The target is a thiamine-binding protein domain-containing protein.

Target sequence: MIISQLSIAPVGEGTSLSEFVKIVINILKKNNIKFVTNDMATIIETENLETLFRVVNEAHNAIIMNGAKRVITELKIDDRKDKEVKIGNKTKSVQ

Starting minibinder: GKSEAELEREIKEKFKAEFKKLVEKGKKSPDLEAAKKATEKKMSKALNKAMDANPGKKKIYRRAFMDAYLEFLDLMDEVKAERKKENQ

Modelled complex:
Amino acid sequence: MIISQLSIAPVGEGTSLSEFVKIVINILKKNNIKFVTNDMATIIETENLETLFRVVNEAHNAIIMNGAKRVITELKIDDRKDKEVKIGNKTKSVQ
Amino acid sequence: GKSEAELEREIKEKFKAEFKKLVEKGKKSPDLEAAKKATEKKMSKALNKAMDANPGKKKIYRRAFMDAYLEFLDLMDEVKAERKKENQ
Repeated sequence: MIISQLSIAPVGEGTSLSEFVKIVINILKKNNIKFVTNDMATIIETENLETLFRVVNEAHNAIIMNGAKRVITELKIDDRKDKEVKIGNKTKSVQ
Repeated sequence: GKSEAELEREIKEKFKAEFKKLVEKGKKSPDLEAAKKATEKKMSKALNKAMDANPGKKKIYRRAFMDAYLEFLDLMDEVKAERKKENQ
């Protein structure tokens, strides 16, 4: 399993950020992606990089299709092969 | 005038109707993913044109479009599932 931190932010749309989060969440749910979201970012779990990049590409494109003129997407990938990781295991380890 | 909620509902229904029209056309396509992408591009262009023509109401148009877009995604999932059943 791969754990990633995803942030998709339309630029120049200060109050509209919350609008676009709804689309991102819908796309994650449609792809059966396990995720946890907070005020700062969305943490997602995928089986492999191919699924991760496909889902992120879908989410990024959907933001543009819904009227964003510029989008900054940040993706931090934790691909750890020496230990099984899941959402929650990483948070539990550092608490 | 119309309330913001009434305007948003009217805009949403117009976008929904156009999405449905394009999905019905795209059902005949041998490549449903290409048809979906073509619909997305056409509707995104319509949204941007509407927002440019109504700069004081951009947020209303985006909210209405976003709801219609999410319904469109559900509709496309149904179309793809039906095509899969036909091919079994």

All structures and outcomes here are computed predictions, and none has been confirmed by experiment.

The first round puts arginine in place of the binder's Lys59, a helix 3 residue that only grazes the target's Glu19. The variant is predicted to perform on par with the baseline, our starting design, and is set aside. Arg59 forms a salt bridge to Glu19 while the binder's Arg62 loses its own, so the changes may cancel.

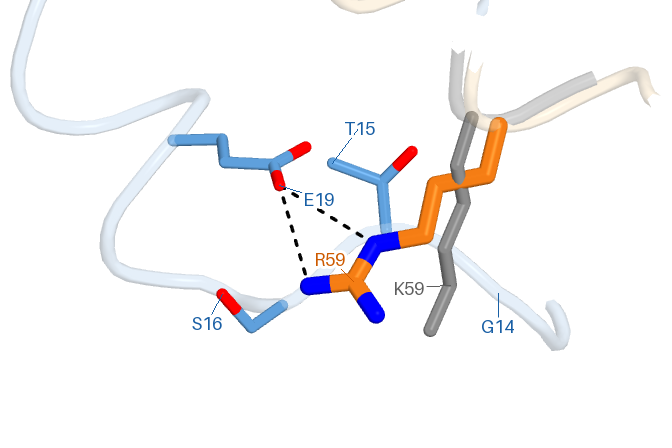
Arginine (orange) in place of Lys59 (gray), with target residues Gly14, Thr15, Ser16 and Glu19 in blue. In every panel, a dashed line is a polar contact in that particular model; a bond that most other predictions lack is treated as absent in the text.

Next comes histidine in place of Asn54, a binder loop residue with no lasting target contact. Predicted binding is about the same, and the baseline stays. The histidine finds no partner either. Elsewhere, the binder's Arg63 settles against the target's Glu19 as Arg62 loses its bridge.

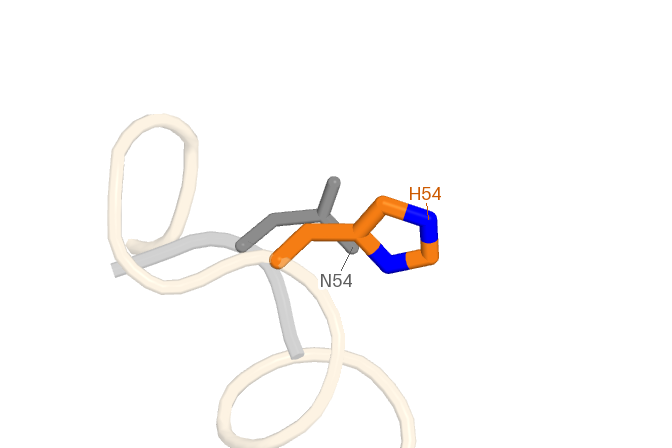
Histidine in place of Asn54, with no target residue near enough to show.

Tryptophan goes in place of Asp77, which forms a salt bridge from helix 3 to the target's Lys30. The replacement compromises predicted affinity. The ring makes no stable contact, and the binder's Leu73 also leaves Lys30, suggesting that the charge pair helps hold down this end of the helix.

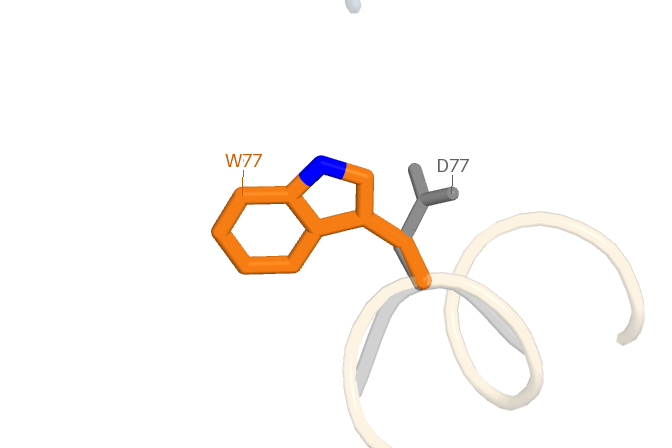
Tryptophan in place of Asp77, with the old binder overlaid on the new pose.

The next round changes helix 3 with asparagine in place of both Arg62 and Phe65, tyrosine in place of Asp67, and valine in place of Leu73. The originals touch the target's Glu19, Asn66, Lys22 and Lys30, respectively. The variant is expected to bind far worse, and no reliable arrangement of the complex emerges. Removing salt bridges and packing surface together may explain this, but the blame cannot be divided.

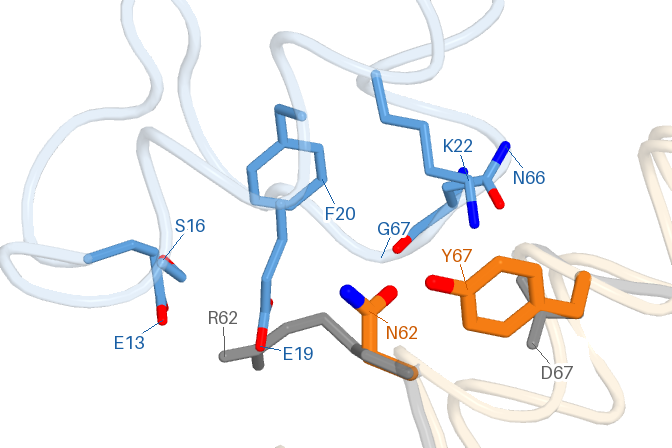
Asparagine in place of Arg62 and tyrosine in place of Asp67, overlaid on the earlier pose near target Glu19 and Lys22.

Glutamate in place of Asp74 lengthens another helix 3 acid paired with the target's Lys30. The variant performs about as well as the baseline in the prediction and is not kept. Glu74 rests against Lys30 without the salt bridge. New packing, from binder Tyr69 to target Met65 and binder Leu73 to target Ile27, may compensate.

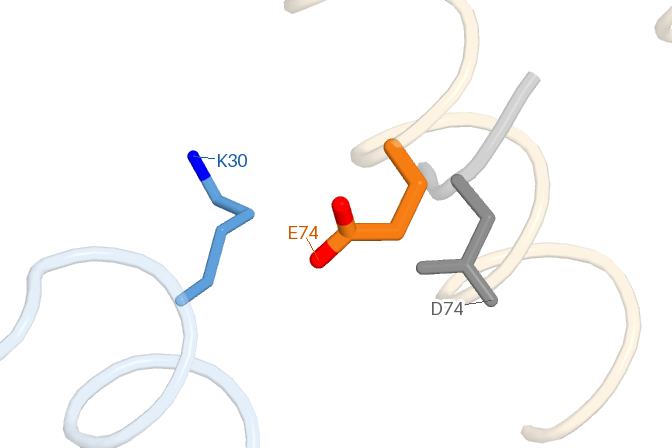
Glutamate in place of Asp74, beside target Lys30.

Now lysine goes in place of Met66, which reaches from helix 3 to the target's Glu19, Phe20 and Ile23. This makes modelled binding weaker. Lysine keeps only the Ile23 contact, probably because its charged tip is poorly suited to a largely hydrophobic patch.

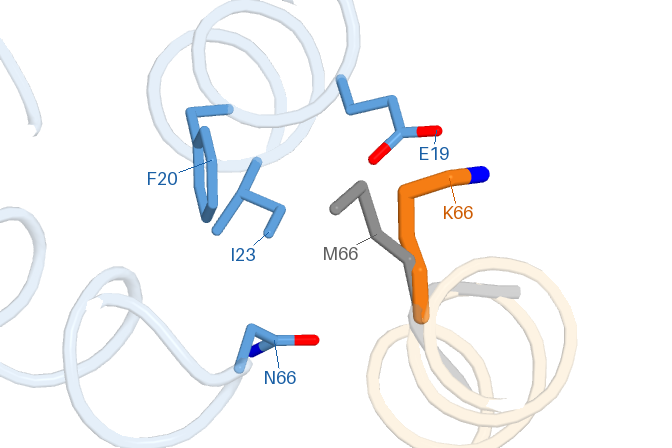
Lysine in place of Met66, with target Glu19, Phe20, Ile23 and Asn66.

On helix 2, isoleucine goes in place of Ser44, which hydrogen-bonds to the backbone of the target's Met65, and phenylalanine in place of Asn48, which brushes target Gly67 and Lys69. Helix 3 takes leucine in place of Arg62 and serine in place of Met66, both partners of target Glu19. Together they severely compromise predicted affinity, leaving the binder's placement uncertain. Lost polar bonds and lost hydrophobic bulk could both contribute.

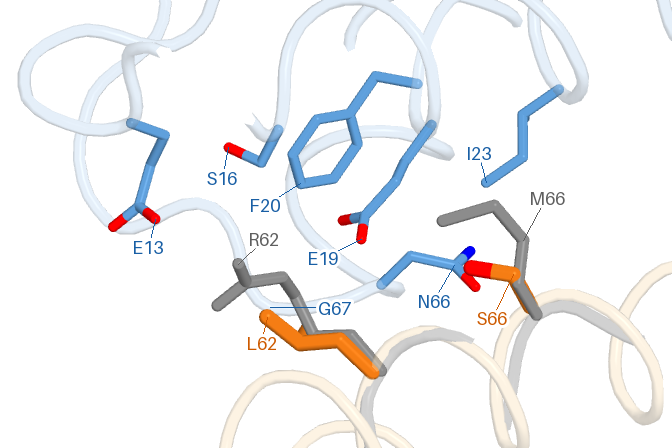
Leucine in place of Arg62 and serine in place of Met66, overlaid on the earlier pose near target Glu19, Phe20 and Ile23.

Isoleucine in place of Met66 revisits the position facing the target's Glu19, Phe20 and Ile23. This variant is expected to bind better and becomes the baseline. Ile66 nestles against target Phe20, Ile23 and Asn66, while the binder's Lys59 now meets Glu19. A compact, branched hydrophobic side chain may fit this spot with less freedom to lose than flexible methionine.

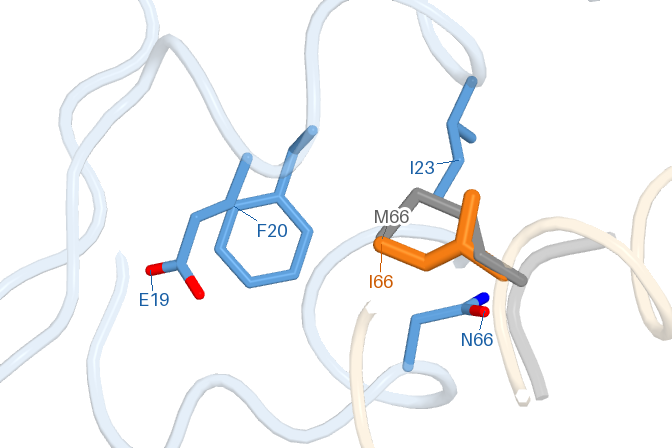
Isoleucine in place of Met66, with target Glu19, Phe20, Ile23 and Asn66.

The following round puts methionine in place of Lys41, a helix 2 residue that skims the target's Met65. It adds histidine in place of Phe65, lysine in place of Ile66 and methionine in place of Tyr69, where the old residues all touch target Asn66. Predicted performance falls far below the baseline, with no dependable binding geometry. Lysine at 66 is a suspect given its earlier showing, though the other replacements may matter too.

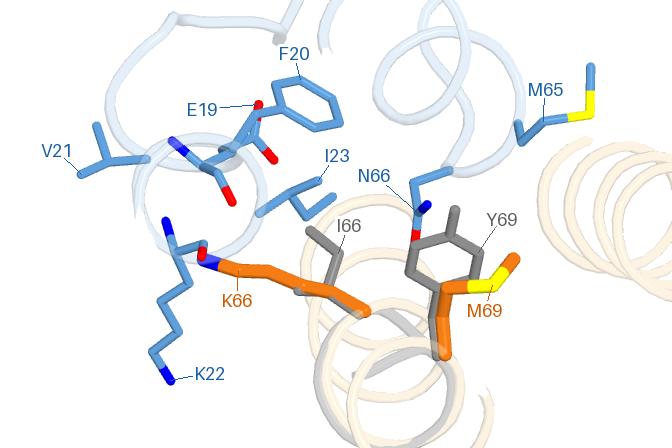
Lysine in place of Ile66 and methionine in place of Tyr69, overlaid on the earlier pose near target Phe20, Ile23, Met65 and Asn66.

Tyrosine in place of Ile66 offers a ring to the target's Phe20, Ile23 and Asn66, which the isoleucine touches. It makes computed binding much weaker, and the binder cannot be placed with confidence. Tyrosine is probably too bulky or too polar at its tip for a site that accepts methionine and isoleucine.

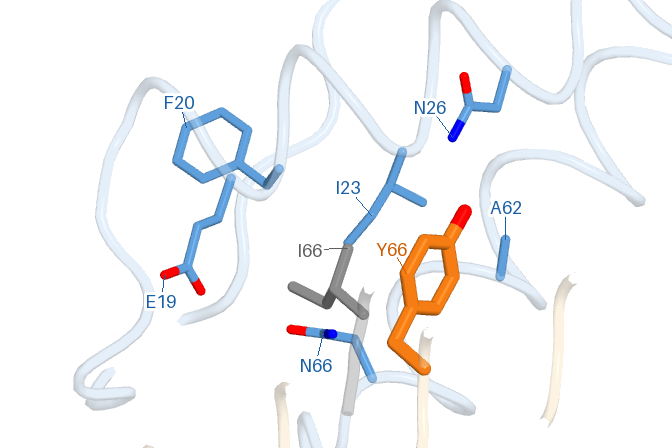
Tyrosine in place of Ile66, with target Phe20, Ile23, Ala62 and Asn66.

Glutamate goes in place of Asp67, the helix 3 salt bridge partner of the target's Lys22. The replacement spares predicted affinity but is not carried forward. Glu67 has no steady partner, and the binder's Lys59 leaves target Glu19. The bridge to Lys22 apparently adds little, as is common for charge pairs exposed to water.

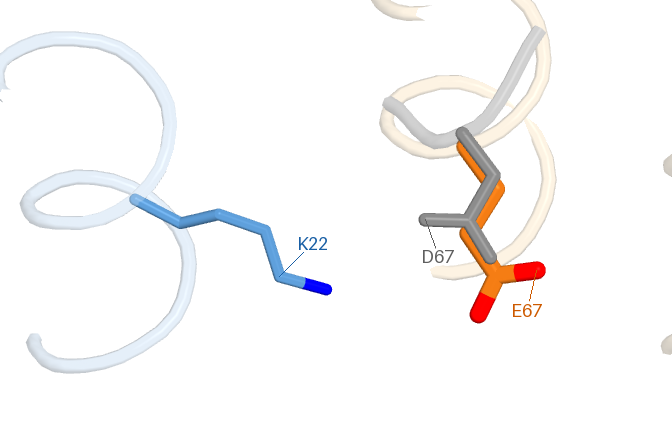
Glutamate in place of Asp67, beside target Lys22.

Next is glutamine in place of Arg62. In the baseline, this arginine pairs with the target's Glu19, hydrogen-bonds to its Gly14 backbone and leans on its Phe20. The variant is expected to bind far worse, and its position on the target is unresolved. Shorter and uncharged, glutamine probably cannot cover all those roles.

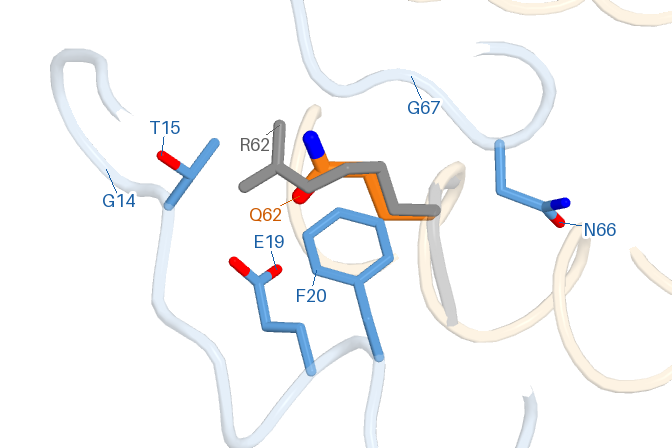
Glutamine in place of Arg62, overlaid on the earlier pose near target Gly14, Glu19 and Phe20.

Aspartate in place of Glu40 shortens a helix 2 residue lying against the target's Met65. The variant is predicted to perform worse than the baseline. Asp40 still touches Met65, and although the binder's Lys59 parts from target Glu19, the contacts do not clearly explain the decline.

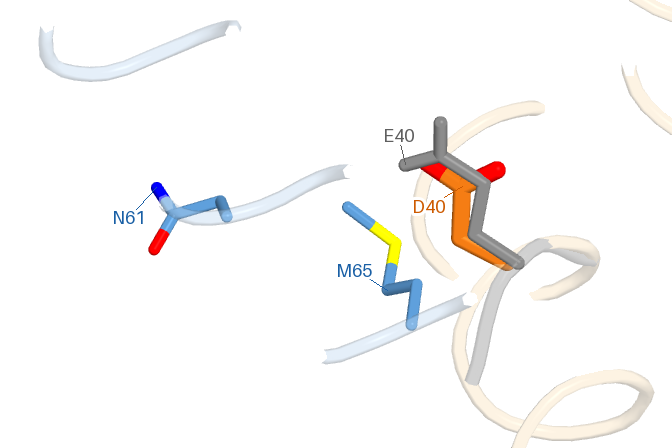
Aspartate in place of Glu40, with target Asn61 and Met65.

Glycine then goes in place of Met51, which touches the target's Gly67 from helix 2. With it come lysine in place of Arg62, arginine in place of Ile66 and asparagine in place of Asp67, whose target partners include Glu19, Phe20 and Lys22, respectively. The set makes modelled binding much weaker. Gly51 and Asn67 make no lasting contact, Lys62 pairs with target Glu13, and Arg66 touches target Ile23 but sits close to the positive Lys22. Repulsion and lost packing plausibly add up.

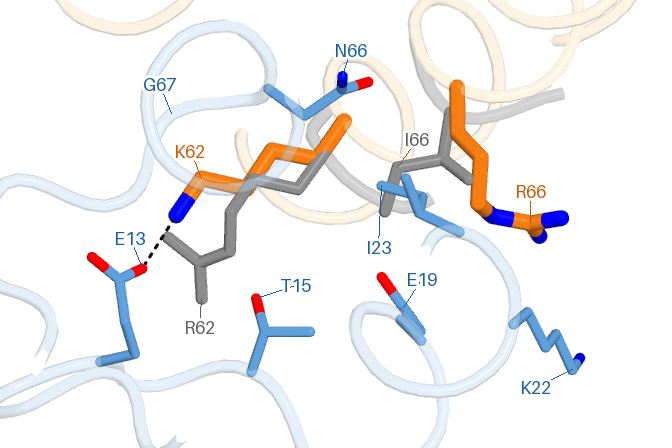
Arginine in place of Ile66 and lysine in place of Arg62, with target Glu13, Glu19, Lys22 and Ile23.

Another round combines lysine in place of Arg62, glutamate in place of Asp67, isoleucine in place of Leu70 and histidine in place of Asp74. The leucine lies against target Lys22, Ile23 and Asn26, and the others bridge to target Glu19, Lys22 and Lys30. The combination lowers predicted affinity. Those bridges vanish and the binder shifts, gaining helix 3 contacts with target Ala62 and Met65 but losing helix 2 contacts along target Met65 to Gly67. The new packing seemingly cannot repay the losses.

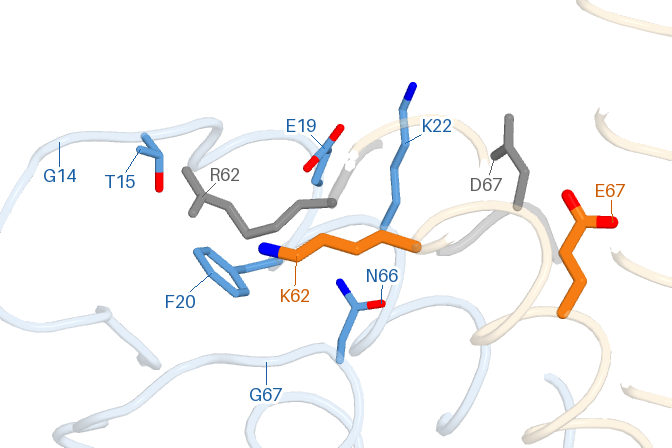
Lysine in place of Arg62 and glutamate in place of Asp67, with target Glu19, Lys22 and Asn66.

Helix 3 next takes arginine in place of Lys59, histidine in place of Phe65, and phenylalanine in place of both Leu70 and Glu71. Lys59 touches the target's Gly14 and Glu19, Phe65 its Asn66, and Leu70 its Lys22, Ile23 and Asn26, while Glu71 has no regular partner. The variant is expected to bind better, and all four replacements enter the baseline.

Arg59 bridges to target Glu19, His65 hydrogen-bonds to target Asn66, and Phe70 spreads across target Ile23, Asn26 and Ile27. Phe71 stays unengaged. The binder's Glu40 and Arg62 gain polar links to target Asn61 and Glu13, respectively, though hydrogen bonds to the target's backbone are lost. Better polar pairing and broader hydrophobic cover may both help, but no single replacement can take the credit, and Arg59 alone made little difference earlier.

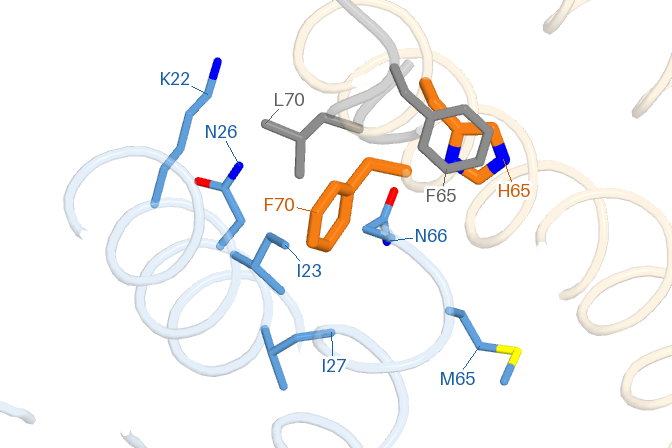
Phenylalanine in place of Leu70 and histidine in place of Phe65, with target Ile23, Asn26, Ile27 and Asn66.

Lysine now goes in place of Glu40, serine in place of Asp67, tyrosine in place of Phe70 and asparagine in place of Asp74. The acids engage target Asn61, Lys22 and Lys30, respectively, and the ring covers target Ile23, Asn26 and Ile27. The variant is predicted to perform far worse than the baseline, with no trustworthy docking. Removing so much negative charge, some of it facing lysines, is one possible cause.

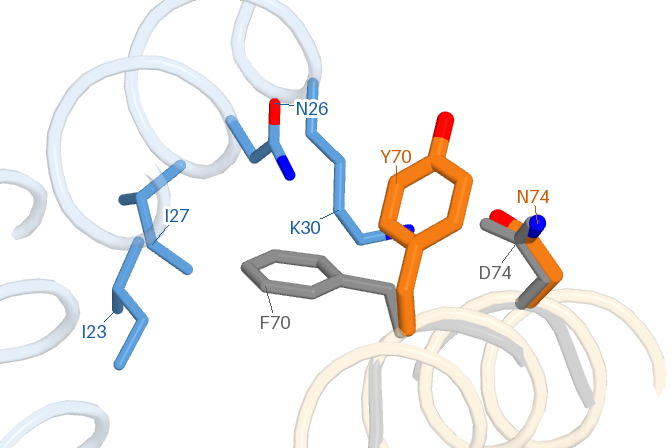
Tyrosine in place of Phe70 and asparagine in place of Asp74, overlaid on the earlier pose near target Ile23, Asn26, Ile27 and Lys30.

Phenylalanine goes in place of Arg62, which now bridges to the target's Glu13 and Glu19, hydrogen-bonds to its Ser16 and rests on its Phe20. This makes predicted binding much weaker and leaves no well-defined complex. A ring offers neither charge nor hydrogen bond donors, which likely accounts for the drop.

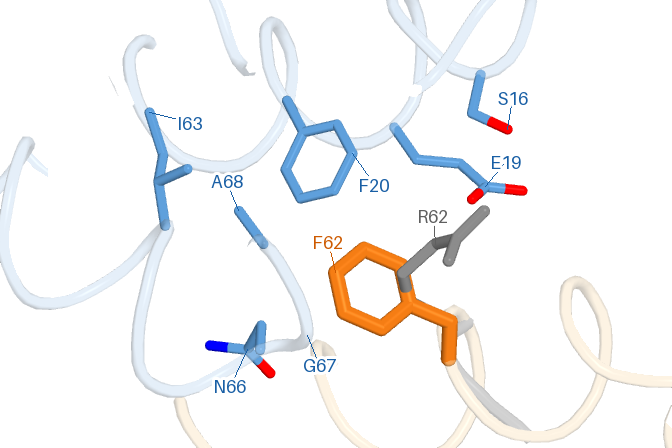
Phenylalanine in place of Arg62, overlaid on the earlier pose near target Ser16, Glu19 and Phe20.

The best design overall carries Ile66 together with Arg59, His65, Phe70 and Phe71. It is predicted to bind far better than the starting design, with a confidently modelled interface.

Final sequence: GKSEAELEREIKEKFKAEFKKLVEKGKKSPDLEAAKKATEKKMSKALNKAMDANPGKKRIYRRAHIDAYFFFLDLMDEVKAERKKENQ

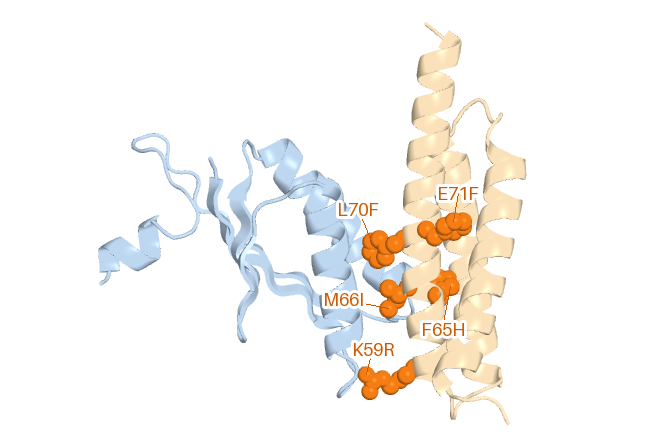
The final complex, with the target in pale blue, the binder in pale orange and side chains changed from the start as orange spheres.

The predictions favor a binder whose helix 3 lays a hydrophobic center between charged flanks. Position 66 does best with a compact nonpolar side chain, isoleucine among those tried, against the target's Ile23. Beside it, the best design sets Phe70 over target Ile23 and Ile27, Tyr69 on target Ala62 and Met65, and His65 within hydrogen-bonding reach of target Asn66, though none was tested alone.

On one flank, the predictions favor arginine at 62, facing the target's Glu13 and Glu19. On the other, they favor acids near target Lys30, particularly Asp77. Helix 2 adds support along target Met65 and Asn66, with glutamate preferred to aspartate at 40. Binder positions 54, 59, 67 and 74 tolerate the mild replacements tried singly. The changes to avoid are giving up Arg62, putting a positive charge or tyrosine at 66, and trading Asp77 for a bulky ring.